The target is the Activator of Hsp90 ATPase homologue 1/2-like C-terminal domain-containing protein from Bacteroidota.

Target sequence: MEAVSFFPKLCTNTSAMTIEKTIEINTAPAKVWRVFTDPAVTKEMGGEYVSGWEPGSSFGWKGPDGNMYSNGVILELIPEQLLKHSLLEVQDPEILLSVITYQLIPHQDATLLAAKEELNYEVTEEQLRDAIEGWEIALRAVKDLAEKI

Starting minibinder sequence: MRYLKISRFLFFIIYKQALAARNRGSSAAIPLSARFSESDRKTLEFDGDRFDFSDDDDDDDFDDDDEVSFPLSPDEVIEIFRSFRKRYKERLSQ

Backbone model:
């Protein structure tokens, strides 16, 4: 009786640790979307996402050196509105690190970009604070690029 | 910290890989290469940084191809991130 194979990584072992950060970006959702999807734009962030751009396809960041720096799968995609993807360990893609959700919400002439990361591993209080500040810095980078294209 | 030419966004993605590896007790090298310029200037050419790093993005340094690179450990990635975070927050508060 091999019940172990049925308890998937998602159902009983998921961490309750969740990070949510929102930033206002003073441009339209279409331009914010290009910061994630358009290689002519993403080159300014040091590479591009390589993906089939549909649920179930792979989703990873390829650097200018040709190396993959992240690994994941698209879980949900609604153009210019929602990108949800897993973050898998690059050297062991059977290990789920987190699930990341980006939502783009029109707000007058601007966009609210909401990022959520659901961690699948335990972190210390200091590590959590570092990760929260990391999200703030990362979202500002997206904002700065979206507003200048 | 060492010279690192990378965007804020990408480095945070790599930081997540390093943090998870450290929390599993792994010391396996992260494929991110640290590059050192001849000047050995630390954190001066961090692209996407609004403290003037964006001014360096028009073919910013012909010496980049001459730099020595090597893989980083999870601990090294975490320490670089913390040094950058500290510096970045200090400049924002001025």
């Amino acid at each position: 009786m091999e019940a172990v194979s049925f308890f998937p990584k998602l159902c009983t072992n998921t961490s309750a640790m969740t990070i949510e950060k929102t930033i206002e970006i003073n441009t339209a959702p279409a331009k914010v979307w290009r910061v994630f999807t358009d290689p002519a734009v993403t080159k300014e962030m040091g590479g591009e996402y390589v993906s089939g751009w549909e649920p179930g396809s792979s989703f990873g960041w390829k650097g200018p050196d040709g190396n993959m720096y992240s690994n994941g799968v698209i879980l949900e995609l609604i153009p210019e509105q929602l990108l949800k993807h897993s973050l898998l360990e690059v050297q062991d893609p059977e290990i789920l690190l987190s699930v990341i959700t980006y939502q783009l919400i029109p707000h007058q002439d601007a966009t609210l970009l909401a990022a959520k990361e659901e961690l699948n591993y335990e972190v210390t209080e200091e590590q959590l604070r570092d990760a929260i500040e990391g999200w703030e810095i990362a979202l500002r980078a997206v904002k700065d690029l979206a507003e200048k294209i | 910290m060492r010279y690192l030419k990378i965007s804020r966004f990408l480095f945070f993605i790599i930081y997540k890989q390093a943090l998870a590896a450290r929390n599993r007790g792994s010391s396996a090298a992260i494929p991110l290469s640290a590059r050192f310029s001849e000047s050995d200037r630390k954190t001066l050419e961090f692209d996407g940084d609004r403290f003037d790093f964006s001014d360096d993005d028009d073919d910013d340094d012909f010496d980049d191809d001459d730099e020595v690179s090597f893989p980083l450990s999870p601990d090294e990635v975490i320490e670089i991130f913390r040094s950058f975070r500290k510096r970045y927050k200090e400049r924002l508060s001025q």

All structures and binding effects described here are computed predictions, not measurements.

## Mutant 1: R8V+F9I+R24K

All three edits fall in the binder's first helix. R8 lies against target I137 and A141 and forms a salt bridge with D144, while F9 sits among target F36, M45, A138 and V142. R24 pairs with target E89 and touches I95.

The calculation strongly disfavors this mutant, and the starting design remains the current lead. V8 keeps only the I137 contact, I9 reaches target M45, A138 and A141 but not F36 or V142, and K24 retains the salt bridge without touching I95. A lost charge pair and a less well filled hydrophobic pocket are plausible causes, though this mutant cannot separate them.

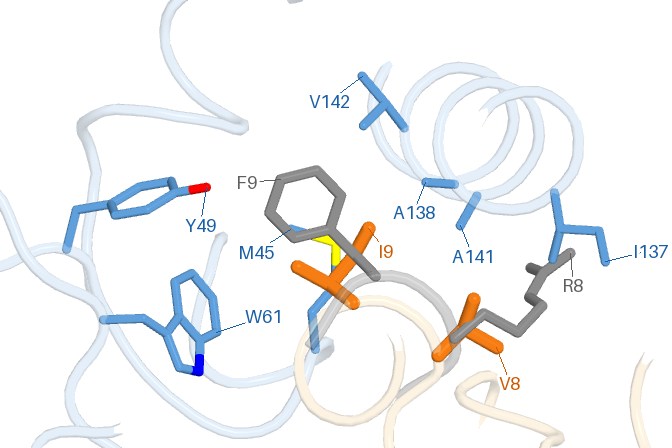
F9I and R8V near target M45, W61, I137, A138, A141 and V142, with old side chains in gray, new ones in orange and target residues in blue. In every panel, a dashed line is a polar contact in that particular model; the text follows the consensus of the predictions, so the two can differ.

## Mutant 2: N23E+D47M+F84Y

Binder N23, in the first helix, hydrogen-bonds to target Q127 and the backbone of E122. Binder D47 is a loop residue with no lasting target contact, and F84, in the second helix, rests against target I137.

This combination is disfavored. E23 touches target Y121 but makes neither hydrogen bond, while M47 stays out of the interface and Y84 still meets I137. Position 23 is the likeliest source of the penalty, since an amide can donate hydrogen bonds and a carboxylate cannot, but the edits are not tested separately.

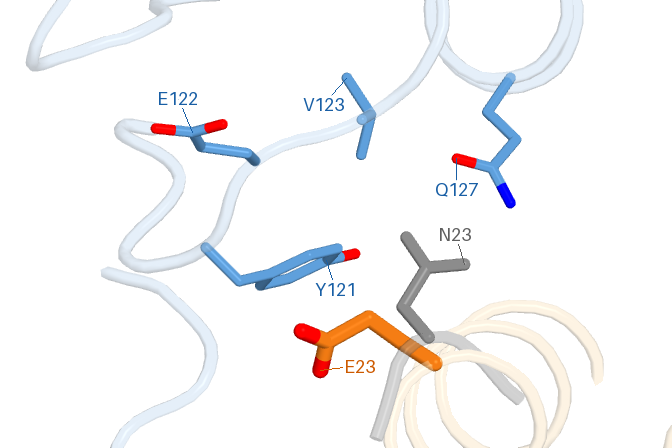
N23E beside target Y121, E122, V123 and Q127.

## Mutant 3: S7P

Binder S7, in the loop just before the first helix, touches target M45 and hydrogen-bonds to its backbone.

The calculation is indifferent to the edit, which is not kept. P7 gives up the hydrogen bond and lies against target M45 and G46. Binder L10 trades target W61 for G46, I13 meets Y69, and S33 gains a hydrogen bond to D65. Proline often suits the start of a helix, and the new contacts may offset the lost ones.

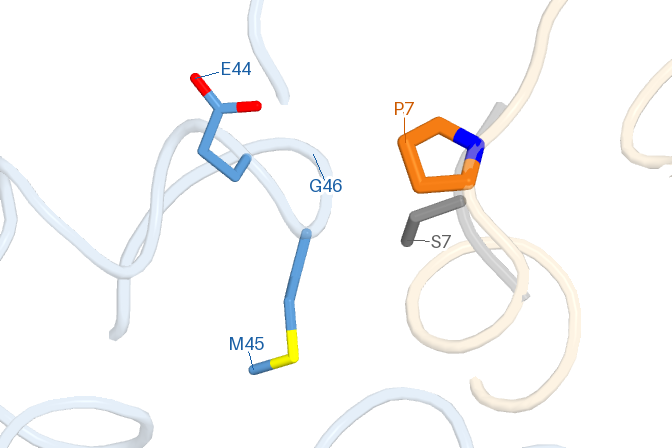
S7P next to target E44, M45 and G46.

## Mutant 4: Q17R

In the first helix, binder Q17 touches target V90 and hydrogen-bonds to the backbone of L88 and V90.

Arginine is favored by the calculation, and this mutant becomes the current lead. R17 keeps the V90 contact but neither hydrogen bond. Elsewhere, binder L10 moves from target W61 to G46, I13 meets Y69, and L32 leaves Y69 as the backbone of S33 hydrogen-bonds to it. The contacts do not clearly explain the gain. A positive charge may suit this acidic target, although R17 shows no salt bridge.

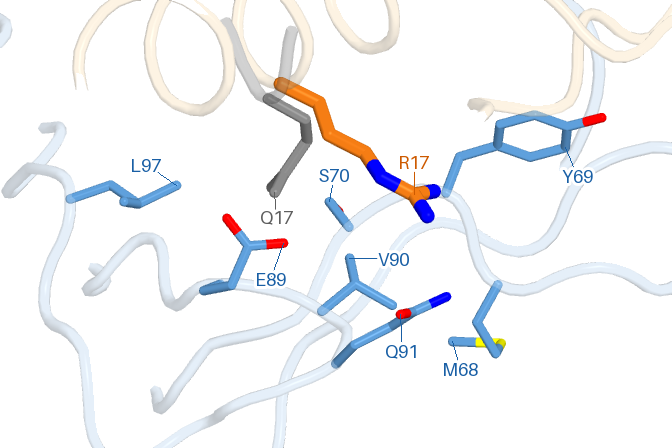
Q17R near target Y69, E89, V90, Q91 and L97.

## Mutant 5: L19K+K89F

Binder L19, in the first helix, sits against target Y121 and Q127. K89, in the second helix, lies along target E133 and forms a salt bridge with it.

The pair is neither favored nor disfavored, so the current lead stands. K19 keeps only the Y121 contact. F89 loses the salt bridge but spreads over target E133, E136 and I137. Either both edits are harmless, or broader packing at position 89 compensates for a loss at position 19.

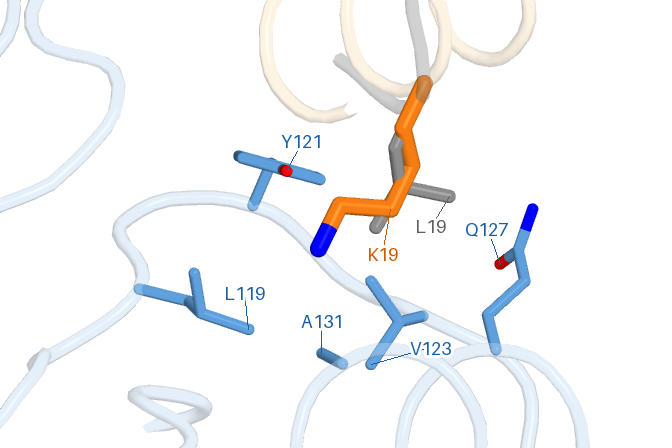
L19K among target L119, Y121, V123, Q127 and A131.

## Mutant 6: K16L+E67M

Binder K16, in the first helix, touches target L87. Binder E67 belongs to a loop that lies against target P64 and D65.

The calculation registers essentially no change, and neither edit is retained. L16 still meets L87, M67 keeps only P64, and binder Y15 picks up target A131. Removing the two charges finds no new partner for either side chain, which may be why the extra hydrophobicity brings no benefit.

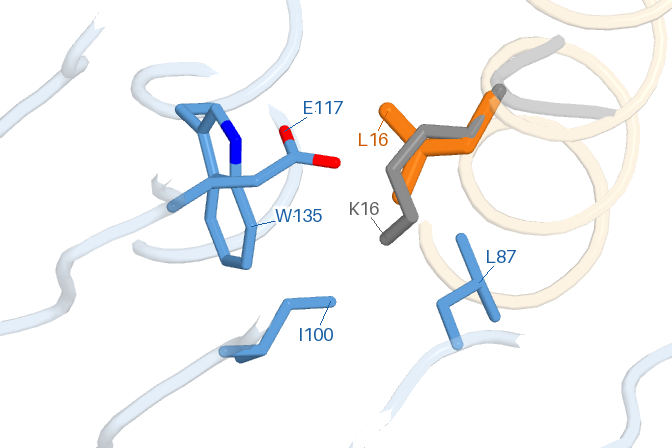
K16L facing target L87, I100, E117 and W135.

## Mutant 7: I13Y+A20I

Both edits enlarge side chains in the first helix. Binder I13 contacts target W61 and Y69, and A20 contacts target L97 and Y121.

Together they are heavily disfavored and are dropped. Y13 keeps its neighbors, adds target Y49 and S70, and hydrogen-bonds to Y49, while I20 has the same partners as alanine. Binder K16 gains a salt bridge with target E117 but loses L87, L19 loses Y121, and R24 loses I95. The added bulk may disturb the seating of the helix, so that new local contacts come at the expense of others along it.

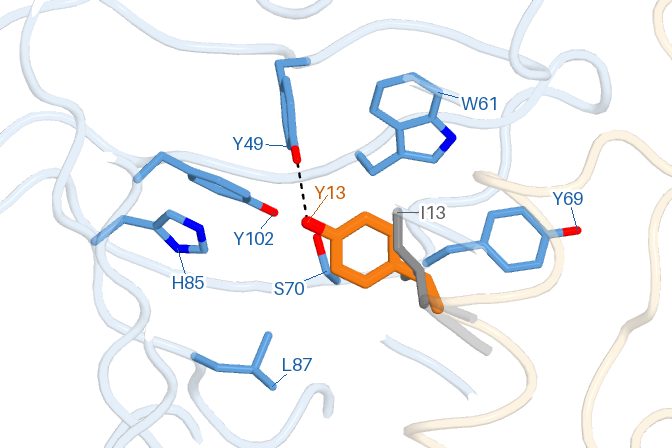
I13Y among target Y49, W61, Y69, S70, H85, L87 and Y102.

## Mutant 8: A20S

This edit adds a hydroxyl to binder A20, which faces target L97 and Y121.

Serine makes no appreciable difference to the calculation and is not adopted. S20 touches the same two residues, and binder R24 loses target I95. The site appears to accept a small polar group without offering it a hydrogen bond.

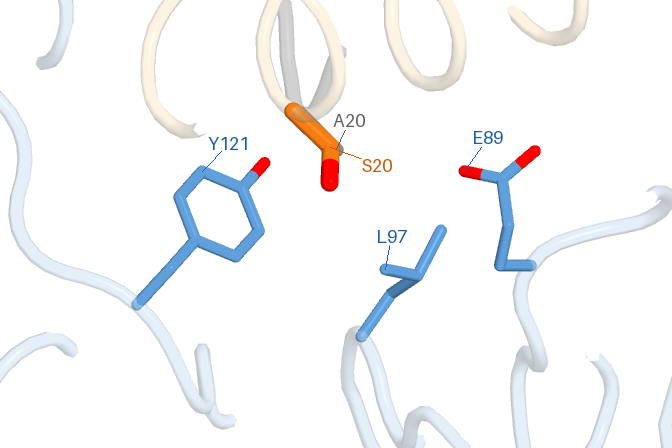
A20S beside target E89, L97 and Y121.

## Mutant 9: A20F

Here the same binder alanine, against target L97 and Y121, is replaced with an aromatic ring.

The result is about level with the current lead, which keeps A20. F20 adds contacts with target E89 and I95, binder K16 reaches target W135, and R24 again loses I95. Position 20 evidently has room for a large side chain, yet filling it earns nothing. This points toward I13Y as the problem in mutant 7, although the branched isoleucine at position 20 could behave differently from serine or phenylalanine.

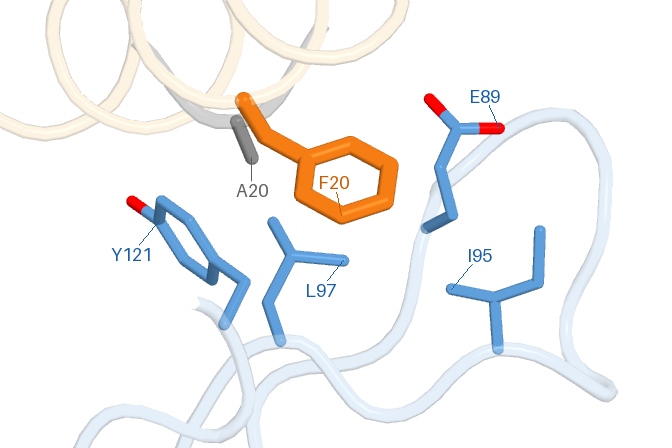
A20F against target E89, I95, L97 and Y121.

## Mutant 10: F12L+A20Q+S33D

Binder F12, in the first helix, covers target G134, W135 and A138, and A20 meets L97 and Y121. S33, in the binder's first strand, touches target D65 and Y69 and makes a backbone hydrogen bond to the latter.

The calculation disfavors this mutant by a wide margin, and it is set aside. The binder shifts on the target. L12 no longer reaches A138, Q20 keeps the same partners, and D33 loses Y69 while remaining beside the like-charged D65. Binder F9 also loses target M45 and W61. Given the tolerance seen at position 20, the likelier causes are poorer coverage of the target helix by leucine and repulsion between the aspartates.

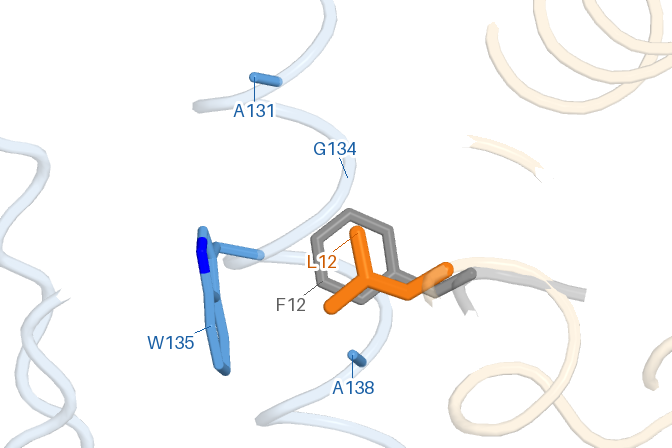
F12L over target A131, G134, W135 and A138.

## Mutant 11: L19A+S69K+R85H

Binder L19 contacts target Y121 and Q127, and S69, in the second strand, hydrogen-bonds to target D65. R85, in the second helix, forms salt bridges with target D130 and E133.

These edits are sharply disfavored, leaving the current lead unchanged. A19 only grazes its former partners, and K69 has no stable target contact. H85 touches E133 and I137 but forms neither salt bridge, as expected of a shorter, mostly uncharged side chain. Binder P31 and S33 also lose target Y69. Each edit removes an interaction, so any of them could contribute.

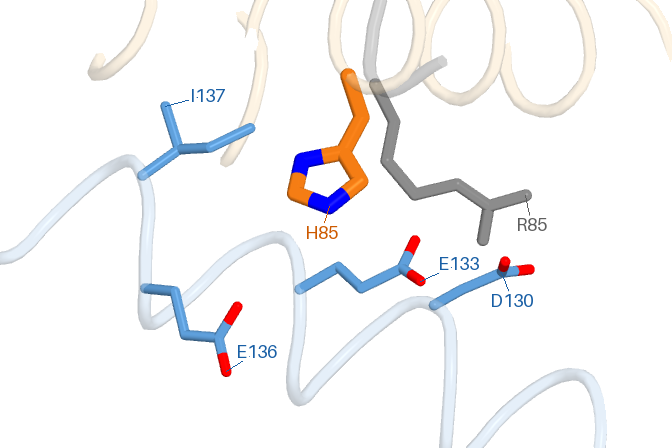
R85H near target D130, E133, E136 and I137.

## Mutant 12: L19K

Binder L19, which rests against target Y121 and Q127, now becomes lysine with no accompanying edit.

On its own, the edit is strongly disfavored by the calculation and is not kept. The mutant cannot be placed reliably on the target, so its contacts are unknown. A charge probably fits poorly where leucine covers the Y121 ring. The same edit was tolerated in mutant 5, which suggests that K89F compensated there.

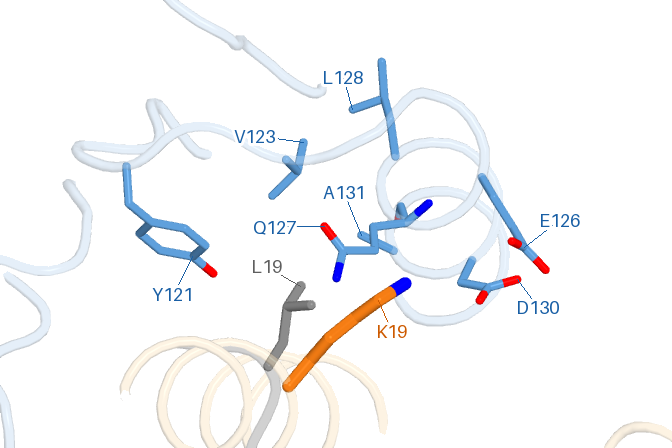
L19K laid onto the earlier design's pose, near target Y121, V123, Q127, L128 and A131.

## Mutant 13: S7P+K89F

Two earlier edits are combined. Binder S7 touches target M45 and hydrogen-bonds to its backbone, and K89 forms a salt bridge with target E133.

The calculation favors the pair, and both edits join Q17R in the current lead. P7 lies against target M45 and G46, F89 covers E133, E136 and I137, and binder P31 gains target N67. The ring at position 89 may gain more by covering the target helix than lysine does from an exposed charge pair. Mutants 3 and 5 fit that reading, but K89F is never tested alone, and S7P may contribute in this background.

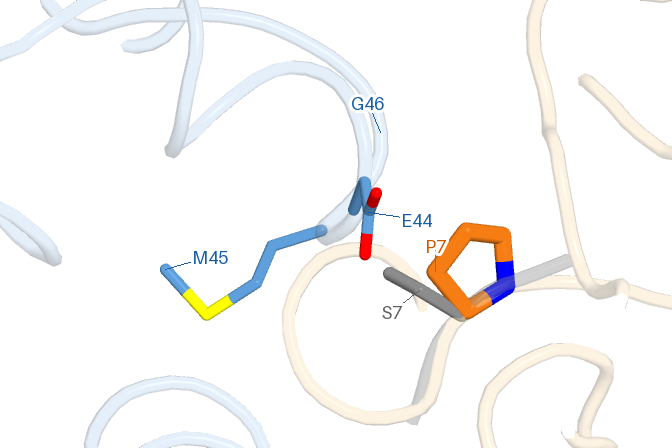
S7P alongside target E44, M45 and G46.

## Mutant 14: I13V

This edit removes one carbon from binder I13, which sits against target W61 and Y69.

Valine is neutral in the calculation, and isoleucine stays. V13 keeps Y69 and loses W61. That W61 contact seems dispensable, and a compact aliphatic side chain appears sufficient here.

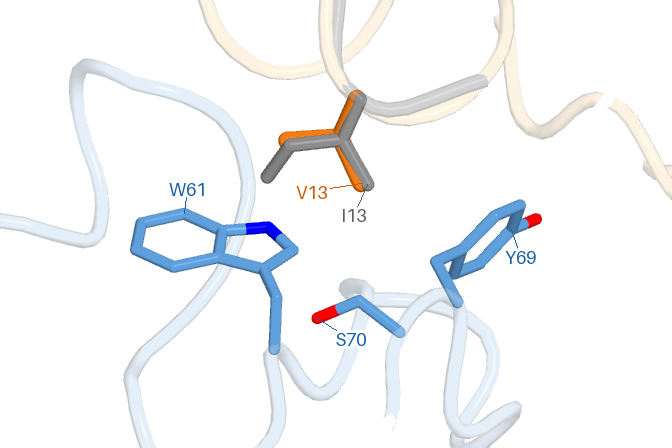
I13V near target W61, Y69 and S70.

## Mutant 15: R8V

Binder R8 runs along target I137 and A141 and pairs with D144. Its replacement by valine, part of mutant 1, is now made alone.

The edit is disfavored, so R8 is retained. V8 still touches I137 and A141, but the salt bridge is gone, and binder P31 loses target N67. With the local packing partners preserved, the charge pair is the likely reason arginine is preferred. The larger penalty in mutant 1 hints that F9I or R24K also hurt, although the backgrounds differ.

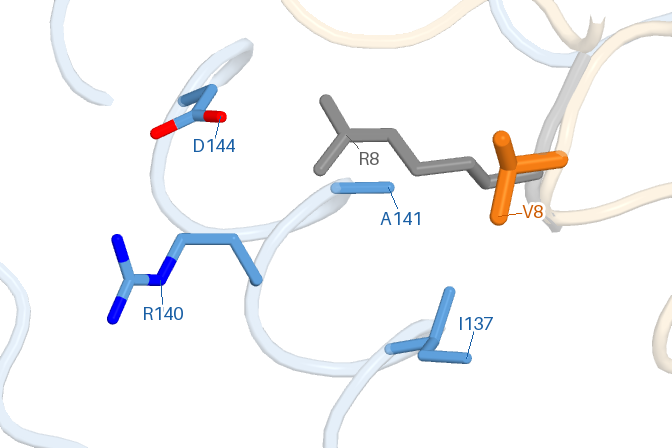
R8V beside target I137, R140, A141 and D144.

## Mutant 16: Y15F+K16Q+R85K

Binder Y15, in the first helix, touches target A131, and K16 makes only glancing contact with target L87, I100, E117, Y121 and W135. R85 lies against target E133 and I137 and forms salt bridges with D130 and E133.

This mutant is favored by the calculation and becomes the current lead. F15 contacts D130 as well as A131, while Q16 settles against L87 and hydrogen-bonds to E117. K85 preserves both salt bridges, and it and binder R82 now lie against D130. A neutral amide may suit the partly hydrophobic surroundings of position 16 while still offering E117 a partner, but no edit can be credited individually.

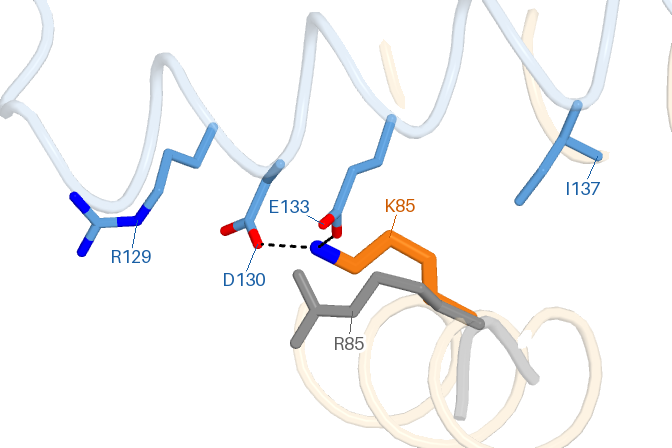
R85K near target R129, D130, E133 and I137.

## The resulting design

The best design overall is mutant 16, which carries S7P+Y15F+K16Q+Q17R+R85K+K89F. The calculation strongly favors it over the starting design and predicts its interface with confidence.

Final sequence: MRYLKIPRFLFFIIFQRALAARNRGSSAAIPLSARFSESDRKTLEFDGDRFDFSDDDDDDDFDDDDEVSFPLSPDEVIEIFRSFKKRYFERLSQ

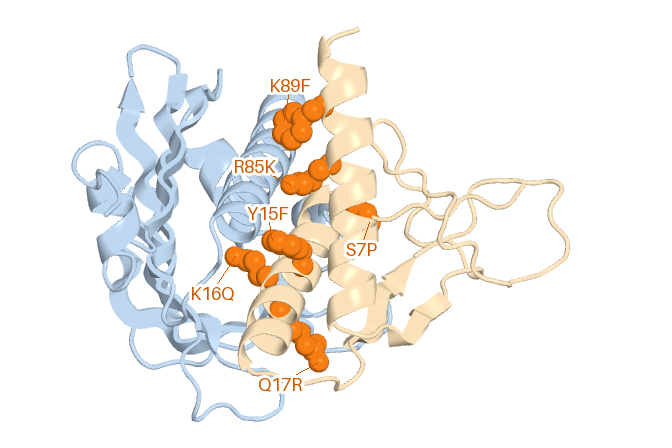
The final complex, with the target in pale blue, the binder in pale orange and side chains that differ from the start as orange spheres.

## What the target wants

The predictions favor a first helix with a well-fitted hydrophobic face. Binder F9 sits among target M45, W61, A138 and V142, F12 covers G134, W135 and A138, and L19 meets Y121 and Q127. Leucine at 19 has single-edit support, whereas the case for the two phenylalanines rests on combined edits. Binder position 13 accepts isoleucine or valine against target Y69, and position 20 accepts alanine, serine or phenylalanine.

Around that face, the calculation prefers arginine at binder position 8, paired with target D144, and at 17, next to V90. The favored design also has amides at 16 and 23, hydrogen-bonding to target E117 and to E122 and Q127, with P7 and F15 adding packing. Its second helix presents positive charges at 82 and 85 to target E126, D130 and E133, and phenylalanine at 89 to E133, E136 and I137. Binder S33 and S69 hydrogen-bond to target Y69 and D65, respectively.

The clearest things to avoid are lysine at binder position 19 and loss of the arginine at 8. With less certainty, the predictions also argue against smaller side chains at 9, 12 and 19, tyrosine at 13, acidic residues at 23 and 33, and loss of the positive charge at 85. Extra contacts alone are a poor guide, since they accompany both neutral and strongly disfavored mutants.